# Fitting a nanobody to a putative dehydratase from Gordonia

The surface this nanobody covers is largely helical and rich in acidic side chains. It belongs to a putative pterin-4-alpha-carbinolamine dehydratase from Gordonia. Every structure and binding effect here is predicted by computer, not measured in a laboratory.

Target sequence: MSALPISESEAARSVPGPWQVADGVLVADYTTSNMVKGGEFVARIIDAAEELNHHPDIDLRYSTVHLALLTHSVGALTELDVELAQAISEIATELGLG

Starting nanobody: QVQLVESGGGLVQAGGSLRLSCAASGFTFIIYKMRWYRQAPGKEREWVAAIYVKRGSTYYADSVKGRFTISRDNAKNTVYLQMNSLKPEDTAVYYCNVKAREGSELAESYWGQGTQVTVSA

The predicted pose of the binder on its target:
Amino acid sequence: MSALPISESEAARSVPGPWQVADGVLVADYTTSNMVKGGEFVARIIDAAEELNHHPDIDLRYSTVHLALLTHSVGALTELDVELAQAISEIATELGLG
Amino acid sequence: QVQLVESGGGLVQAGGSLRLSCAASGFTFIIYKMRWYRQAPGKEREWVAAIYVKRGSTYYADSVKGRFTISRDNAKNTVYLQMNSLKPEDTAVYYCNVKAREGSELAESYWGQGTQVTVSA
Repeated sequence: MSALPISESEAARSVPGPWQVADGVLVADYTTSNMVKGGEFVARIIDAAEELNHHPDIDLRYSTVHLALLTHSVGALTELDVELAQAISEIATELGLG
Repeated sequence: QVQLVESGGGLVQAGGSLRLSCAASGFTFIIYKMRWYRQAPGKEREWVAAIYVKRGSTYYADSVKGRFTISRDNAKNTVYLQMNSLKPEDTAVYYCNVKAREGSELAESYWGQGTQVTVSA
């Protein structure tokens, strides 16, 4: 499976909030209320990343999870970044996160 | 063309059990995860359970934890939902959902047509 580069504007159109493009990186901040809920979110994100063989940077804090996606081997955003962001968005919905 | 066929629904008394099946067939797809959703009349479809194929991790909505078990057949693209201790509020059409990728395309969701579960008091 090859990673196809995409423009920042195409990436932004392809993902729901809270995702956005900042300085060429696809980022999102989720409020998770407490570390237990954040841990559940991160655990599911890891499952999705392993299934897709594409992994985010994850910053888990007491009541938030910060996510950053970039395809380092390309040095740019690719369809894999969008695919993972979409998968994470589905997980957030399943967990009732905003 | 992916085909999802749900079965196992029916009418059952409160406290009873049902086992739903969903067989996925069709094109050469790589399945990443399989899920069950349900939709009661006049309500939005809600997520019930998920199983991730690679690691085998299972997850459940709070309303069904401890009563429902999702599993898959090791040799087939078939997912099951064992529903125990059924309550009238479990009454809904249950949908199978598969997240799969064909070739190098992005992964897409595929839905079955649903199977009715009715739990009488």

Numbering is sequential along each chain, without an antibody numbering scheme. At the start, the binder's CDR2 loop lies along target R44 to E51, CDR3 reaches target E79, E83 and E90, and CDR1 touches both regions. Each step changes the parent sequence, meaning the best design so far, and is compared with it.

## Step 1: Y32L

For binding to the target, Y32L is predicted to be beneficial. In CDR1, the tyrosine rests against target E51 and L52, while the smaller leucine touches only E51. Binder K99 also loses its salt bridge to target E90, and CDR2 gives up some packing on target A48 and E51. These losses do not explain the gain, though a compact side chain may sit more comfortably here. Y32L enters the parent sequence.

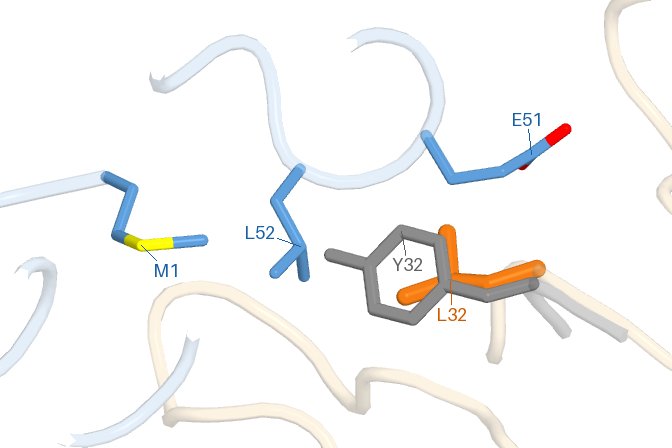
Y32L beside target M1, E51 and L52, with the old side chain gray, the new one orange and target residues blue. Dashes in these pictures mark polar contacts in a single prediction; the text goes by what most predictions agree on, which may be fewer bonds.

## Step 2: S57R

The S57R variant's predicted affinity is far lower than the parent's. The CDR2 serine hydrogen-bonds to target D47. Arginine might seem a natural partner for an aspartate, but the variant cannot be placed reliably on the target. Binder R55 and Y59 already engage D47, so there may be little room for a long side chain.

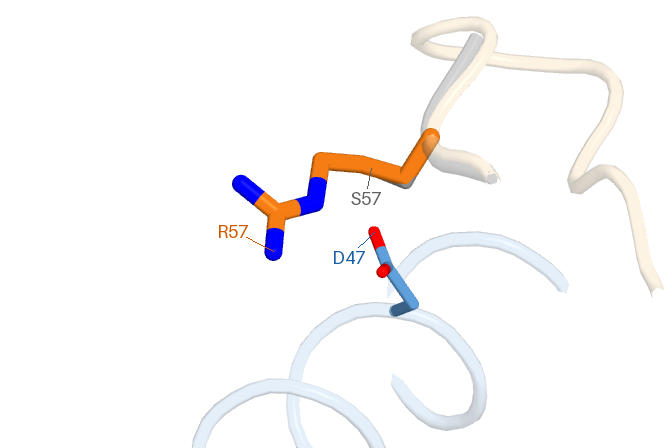
S57R near target D47, overlaid on the parent's pose.

## Step 3: Y52D and Y59V

Given Y52D and Y59V, the model expects greatly diminished binding. Both CDR2 tyrosines lie against target D47, and Y59 also hydrogen-bonds to it and touches target R44. The variant has no dependable pose. Aspartate would bring negative charge to an acidic patch, and valine cannot make the hydrogen bond, so either could be responsible.

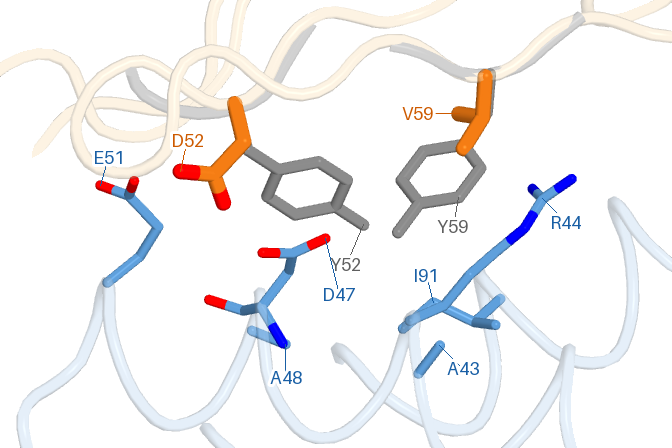
Y52D and Y59V near target R44, D47 and E51, overlaid on the parent's pose.

## Step 4: S57R and S109H

Predicted binding with S57R and S109H worsens sharply. This time binder R57 forms a salt bridge with target D47, and H109 in CDR3 hydrogen-bonds to target E90, where serine had no steady partner. Binder K54, however, loses its hold on target E50, while CDR2 gains contacts with target A48 and E51. Attractive new pairs can evidently come at the expense of existing ones.

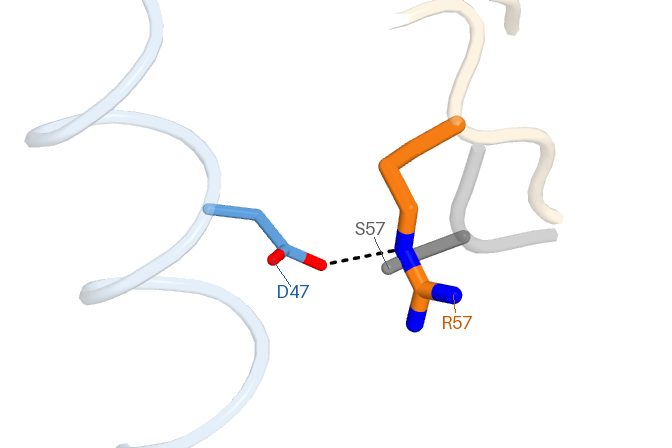
S57R beside target D47.

## Step 5: Y52R and A107R

The variant with Y52R and A107R shows much poorer predicted binding. In the parent, binder Y52 lies on target D47, and the backbone of A107 in CDR3 hydrogen-bonds to target E83. No trustworthy pose emerges with the arginines. Their charge suits the surface, but their length may not, and their effects cannot be separated.

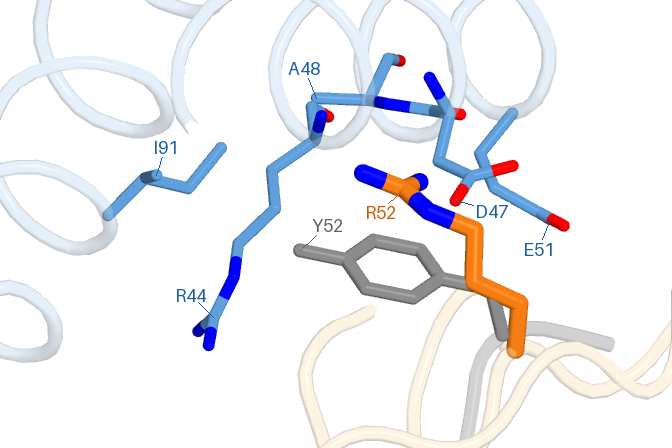
Y52R near target R44, D47 and E51, overlaid on the parent's pose.

## Step 6: L32E and K54A

For modelled binding, L32E with K54A is very harmful. Binder E32 gives up leucine's packing on target E51 and sits near the like charge of target E83. In CDR2, A54 keeps the backbone hydrogen bond to target E51 but loses lysine's salt bridge, hydrogen bond and packing with target E50. Binder A107 also releases E83. Added repulsion and lost attraction are both plausible causes.

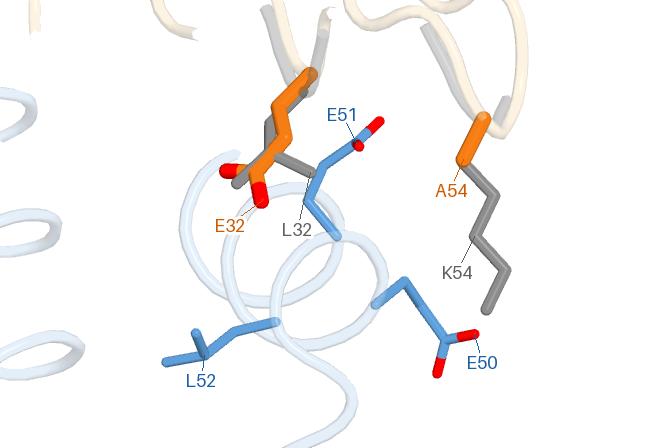
L32E and K54A beside target E50, E51 and L52.

## Step 7: K33L and Y52L

With K33L and Y52L, computed affinity is far lower than the parent's. Leucine at CDR1 position 33 loses the salt bridge to target E90 and finds no steady partner. The leucine at binder position 52 packs against target D47 and E51, but the pose shifts, breaking the salt bridge from binder K54 to target E50 and the hydrogen bond from binder A107 to target E83. Local packing apparently does not preserve the wider fit.

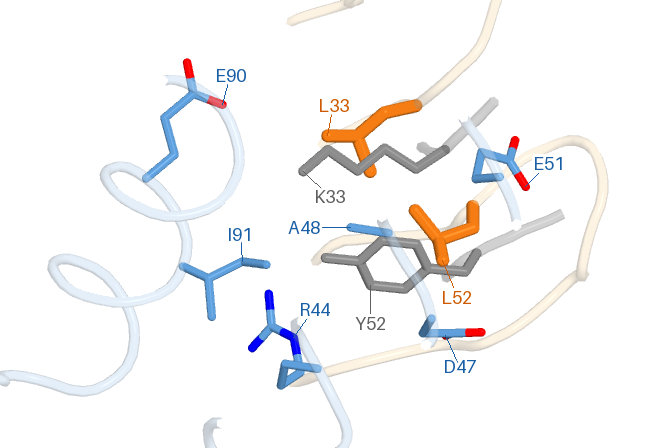
K33L and Y52L among target D47, E51 and E90.

## Step 8: Y52S

Given Y52S, the model expects much weaker binding. Serine only grazes target D47 and E51, where tyrosine packed against D47. Binder R55 gains packing on D47, but binder K33 loses its salt bridge to target E90. This change stands alone and keeps a hydroxyl, which suggests that the ring's bulk and reach matter.

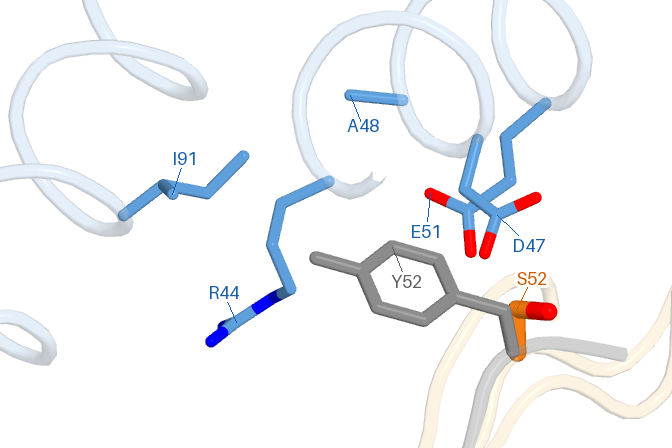
Y52S near target D47, A48 and E51.

## Step 9: Y52N and L106Y

Modelled binding with Y52N and L106Y falls steeply, and the pose is uncertain. Asparagine removes the ring that covers target D47. In CDR3, tyrosine replaces a leucine that rests on target E79 and E83, whose side chains offer nonpolar carbons as well as charged tips. Losing the ring might be enough, so we learn little about position 106.

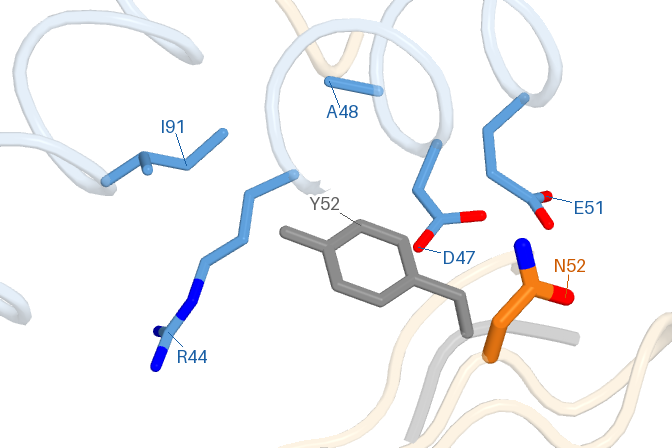
Y52N near target D47, A48 and E51, overlaid on the parent's pose.

## Step 10: K33D and E102V

The variant with K33D and E102V shows better predicted binding. Binder position 33 gives up its salt bridge to target E90, and neither D33 nor V102 in CDR3 has a steady target contact; E102 had none either. The gains appear at binder Y52, which now hydrogen-bonds to target R44 and packs on A48, although binder R35 comes close to the like charge of R44.

The pair may help indirectly by settling the loops, and removing an acid may suit this acidic surface. Neither change can be credited alone. Both enter the parent sequence.

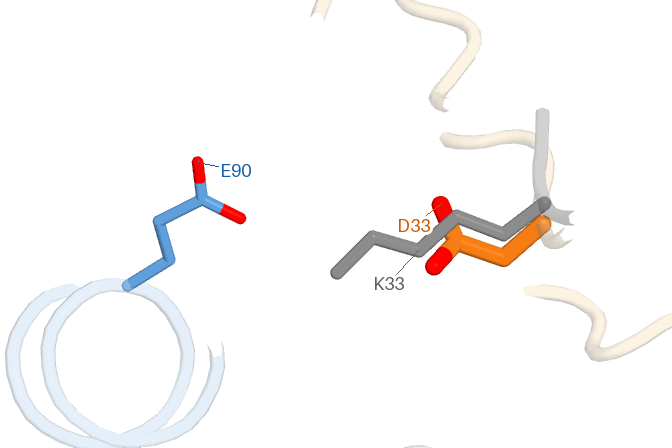
K33D near target E90.

## Step 11: R55Y and L106P

For binding, R55Y with L106P is predicted to be highly damaging, and no reliable pose is found. R55Y removes a CDR2 salt bridge to target D47, from an arginine that also leans on target E50. L106P replaces the leucine on target E79 and E83 with a residue that constrains the backbone. Either could unseat the binder.

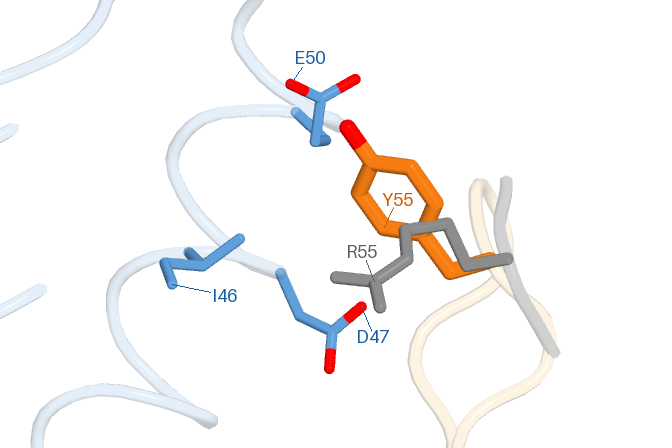
R55Y near target I46, D47 and E50, overlaid on the parent's pose.

## Step 12: Y52H

The Y52H variant's expected affinity is far below the parent's. Tyrosine now spans target R44, D47, A48 and E51 and hydrogen-bonds to R44; histidine keeps only the packing on D47. Binder Y59 also leaves target A43, and binder R101 loses its salt bridge to target E83. A smaller aromatic ring seems unable to fill tyrosine's place.

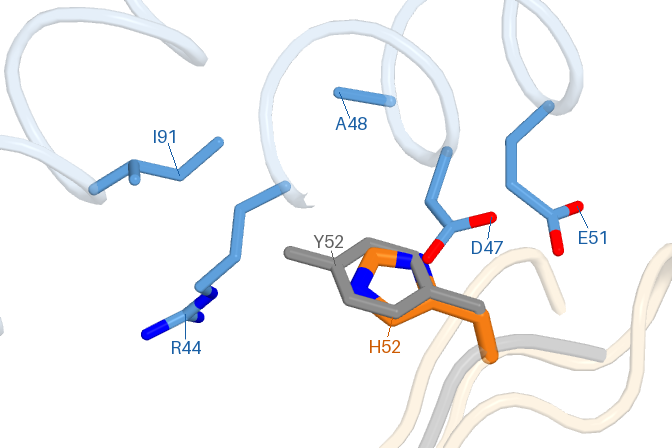
Y52H among target R44, D47, A48 and E51.

## Step 13: L32Y

Given L32Y, the model expects severely reduced binding. The restored tyrosine makes no steady target contact in this background, whereas leucine packs on target E51. Binder Y59 also loses its packing and hydrogen bond with target A43. This reversal agrees with step 1 in favoring leucine.

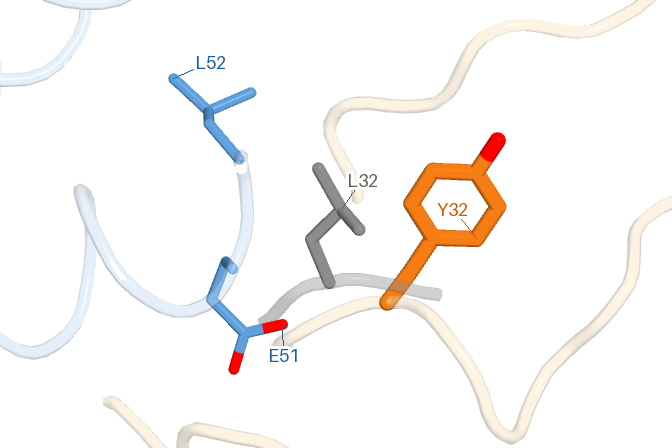
L32Y near target E51 and L52.

## Step 14: L32F and S104D

Predicted binding with L32F and S104D worsens greatly. Phenylalanine fails to keep leucine's contact with target E51. In CDR3, S104 only brushes target M1, and D104 has no steady partner. Binder L106 comes off target E79 and E83, and binder Y52 off target A48. A poorly fitting ring, an added acid or both could be responsible.

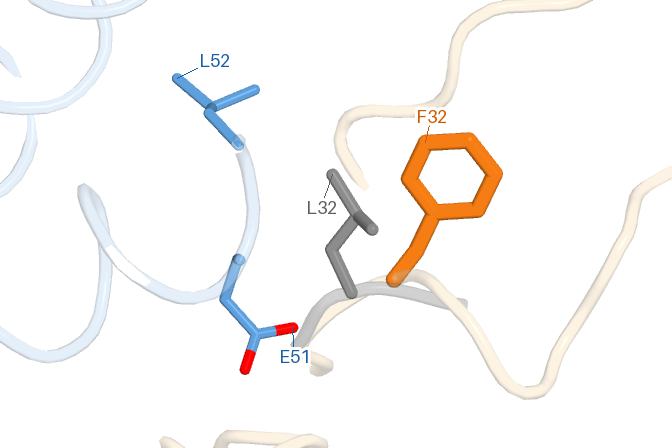
L32F near target E51 and L52.

## Step 15: A50I

The A50I variant shows essentially unchanged predicted binding. This CDR2 alanine scarcely reaches target R44, and isoleucine packs against it. Binder Y59 meanwhile loses its hydrogen bond to the backbone of target A43, so gain and loss may cancel. The parent sequence keeps alanine.

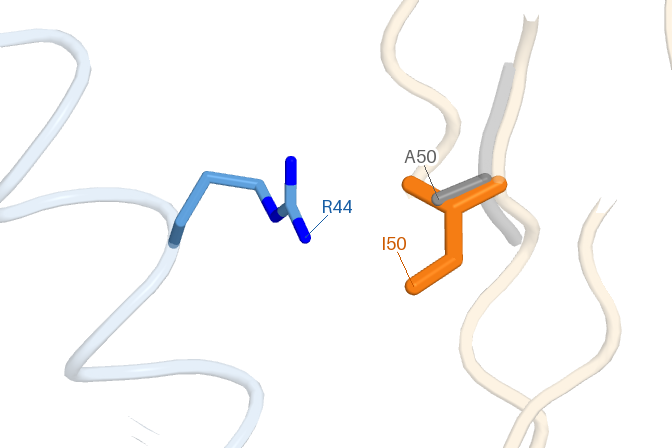
A50I beside target R44.

## Step 16: L32Y and Y52Q

For computed binding, L32Y with Y52Q is strongly harmful, leaving no dependable pose. The changes remove the leucine on target E51 and the ring spanning target R44 to E51. L32Y is already costly alone, so glutamine's share is unknown.

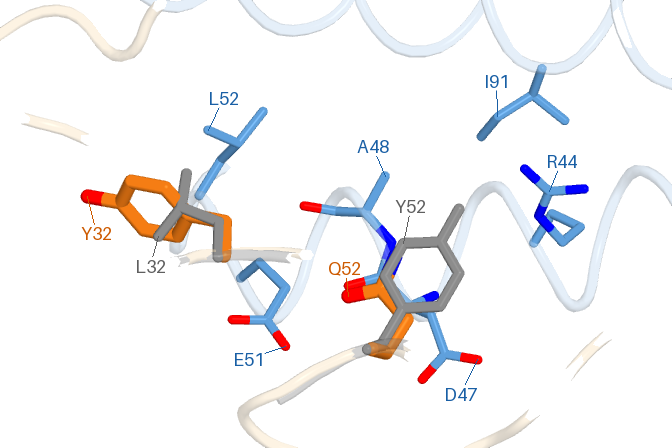
L32Y and Y52Q near target R44, D47, E51 and L52, overlaid on the parent's pose.

## Step 17: V53I and R101T

With V53I and R101T, predicted affinity is far lower than the parent's, and the pose is unresolved. In CDR2, V53 hydrogen-bonds to target E51 through its backbone, which isoleucine could in principle also do. In CDR3, threonine cannot replace arginine's salt bridge to target E83. That loss is the likelier cause, but crowding by isoleucine is not excluded.

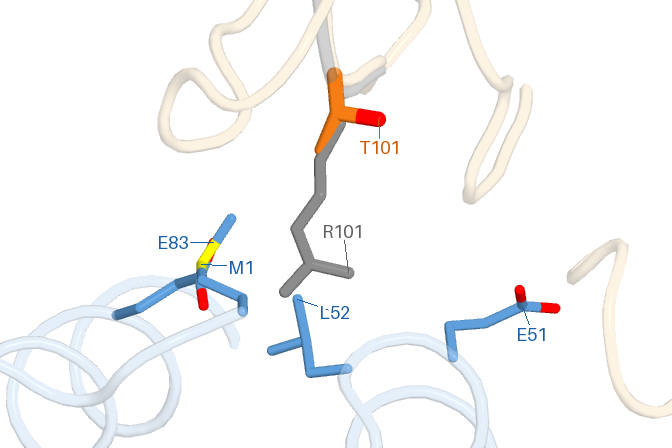
R101T near target M1, E51 and E83, overlaid on the parent's pose.

## The best design

The step 10 design, carrying Y32L, K33D and E102V, is the best overall. It is predicted to bind far better than the start, with a confidently modelled interface.

Final nanobody: QVQLVESGGGLVQAGGSLRLSCAASGFTFIILDMRWYRQAPGKEREWVAAIYVKRGSTYYADSVKGRFTISRDNAKNTVYLQMNSLKPEDTAVYYCNVKARVGSELAESYWGQGTQVTVSA

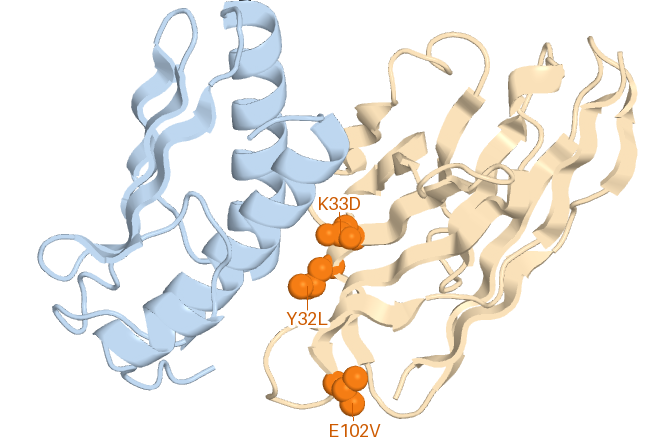
The final complex, with the target pale blue, the binder pale orange and side chains that differ from the start as orange spheres.

## What this target wants from a binder

Along target A43 to E51, the predictions favor broad aromatic packing supported by polar contacts. Binder Y52 is the clearest case, since every variant replacing it fares far worse. Around it, binder Y59 and the small S57 hydrogen-bond to target D47, R55 forms a salt bridge with D47, and K54 holds target E50. Leucine is preferred at binder position 32, against target E51, while position 50 tolerates alanine or isoleucine.

Across the remaining acidic surface, the final model pairs binder R101 with target E83, K99 with target E90, and R35 with target E90 and E94. Binder L106 covers target E79 and E83, the A107 backbone bonds to E83, and framework Y37 and W47 meet E94. None of these binder residues is tested alone, so their individual importance is inferred.

The predictions argue against replacing binder Y52, putting a ring or an acid at position 32, or placing arginine at position 57. They also caution against collecting salt bridges for their own sake: the best design gives up the one from binder K33, and positive charge appears useful only where it fits the surrounding packing.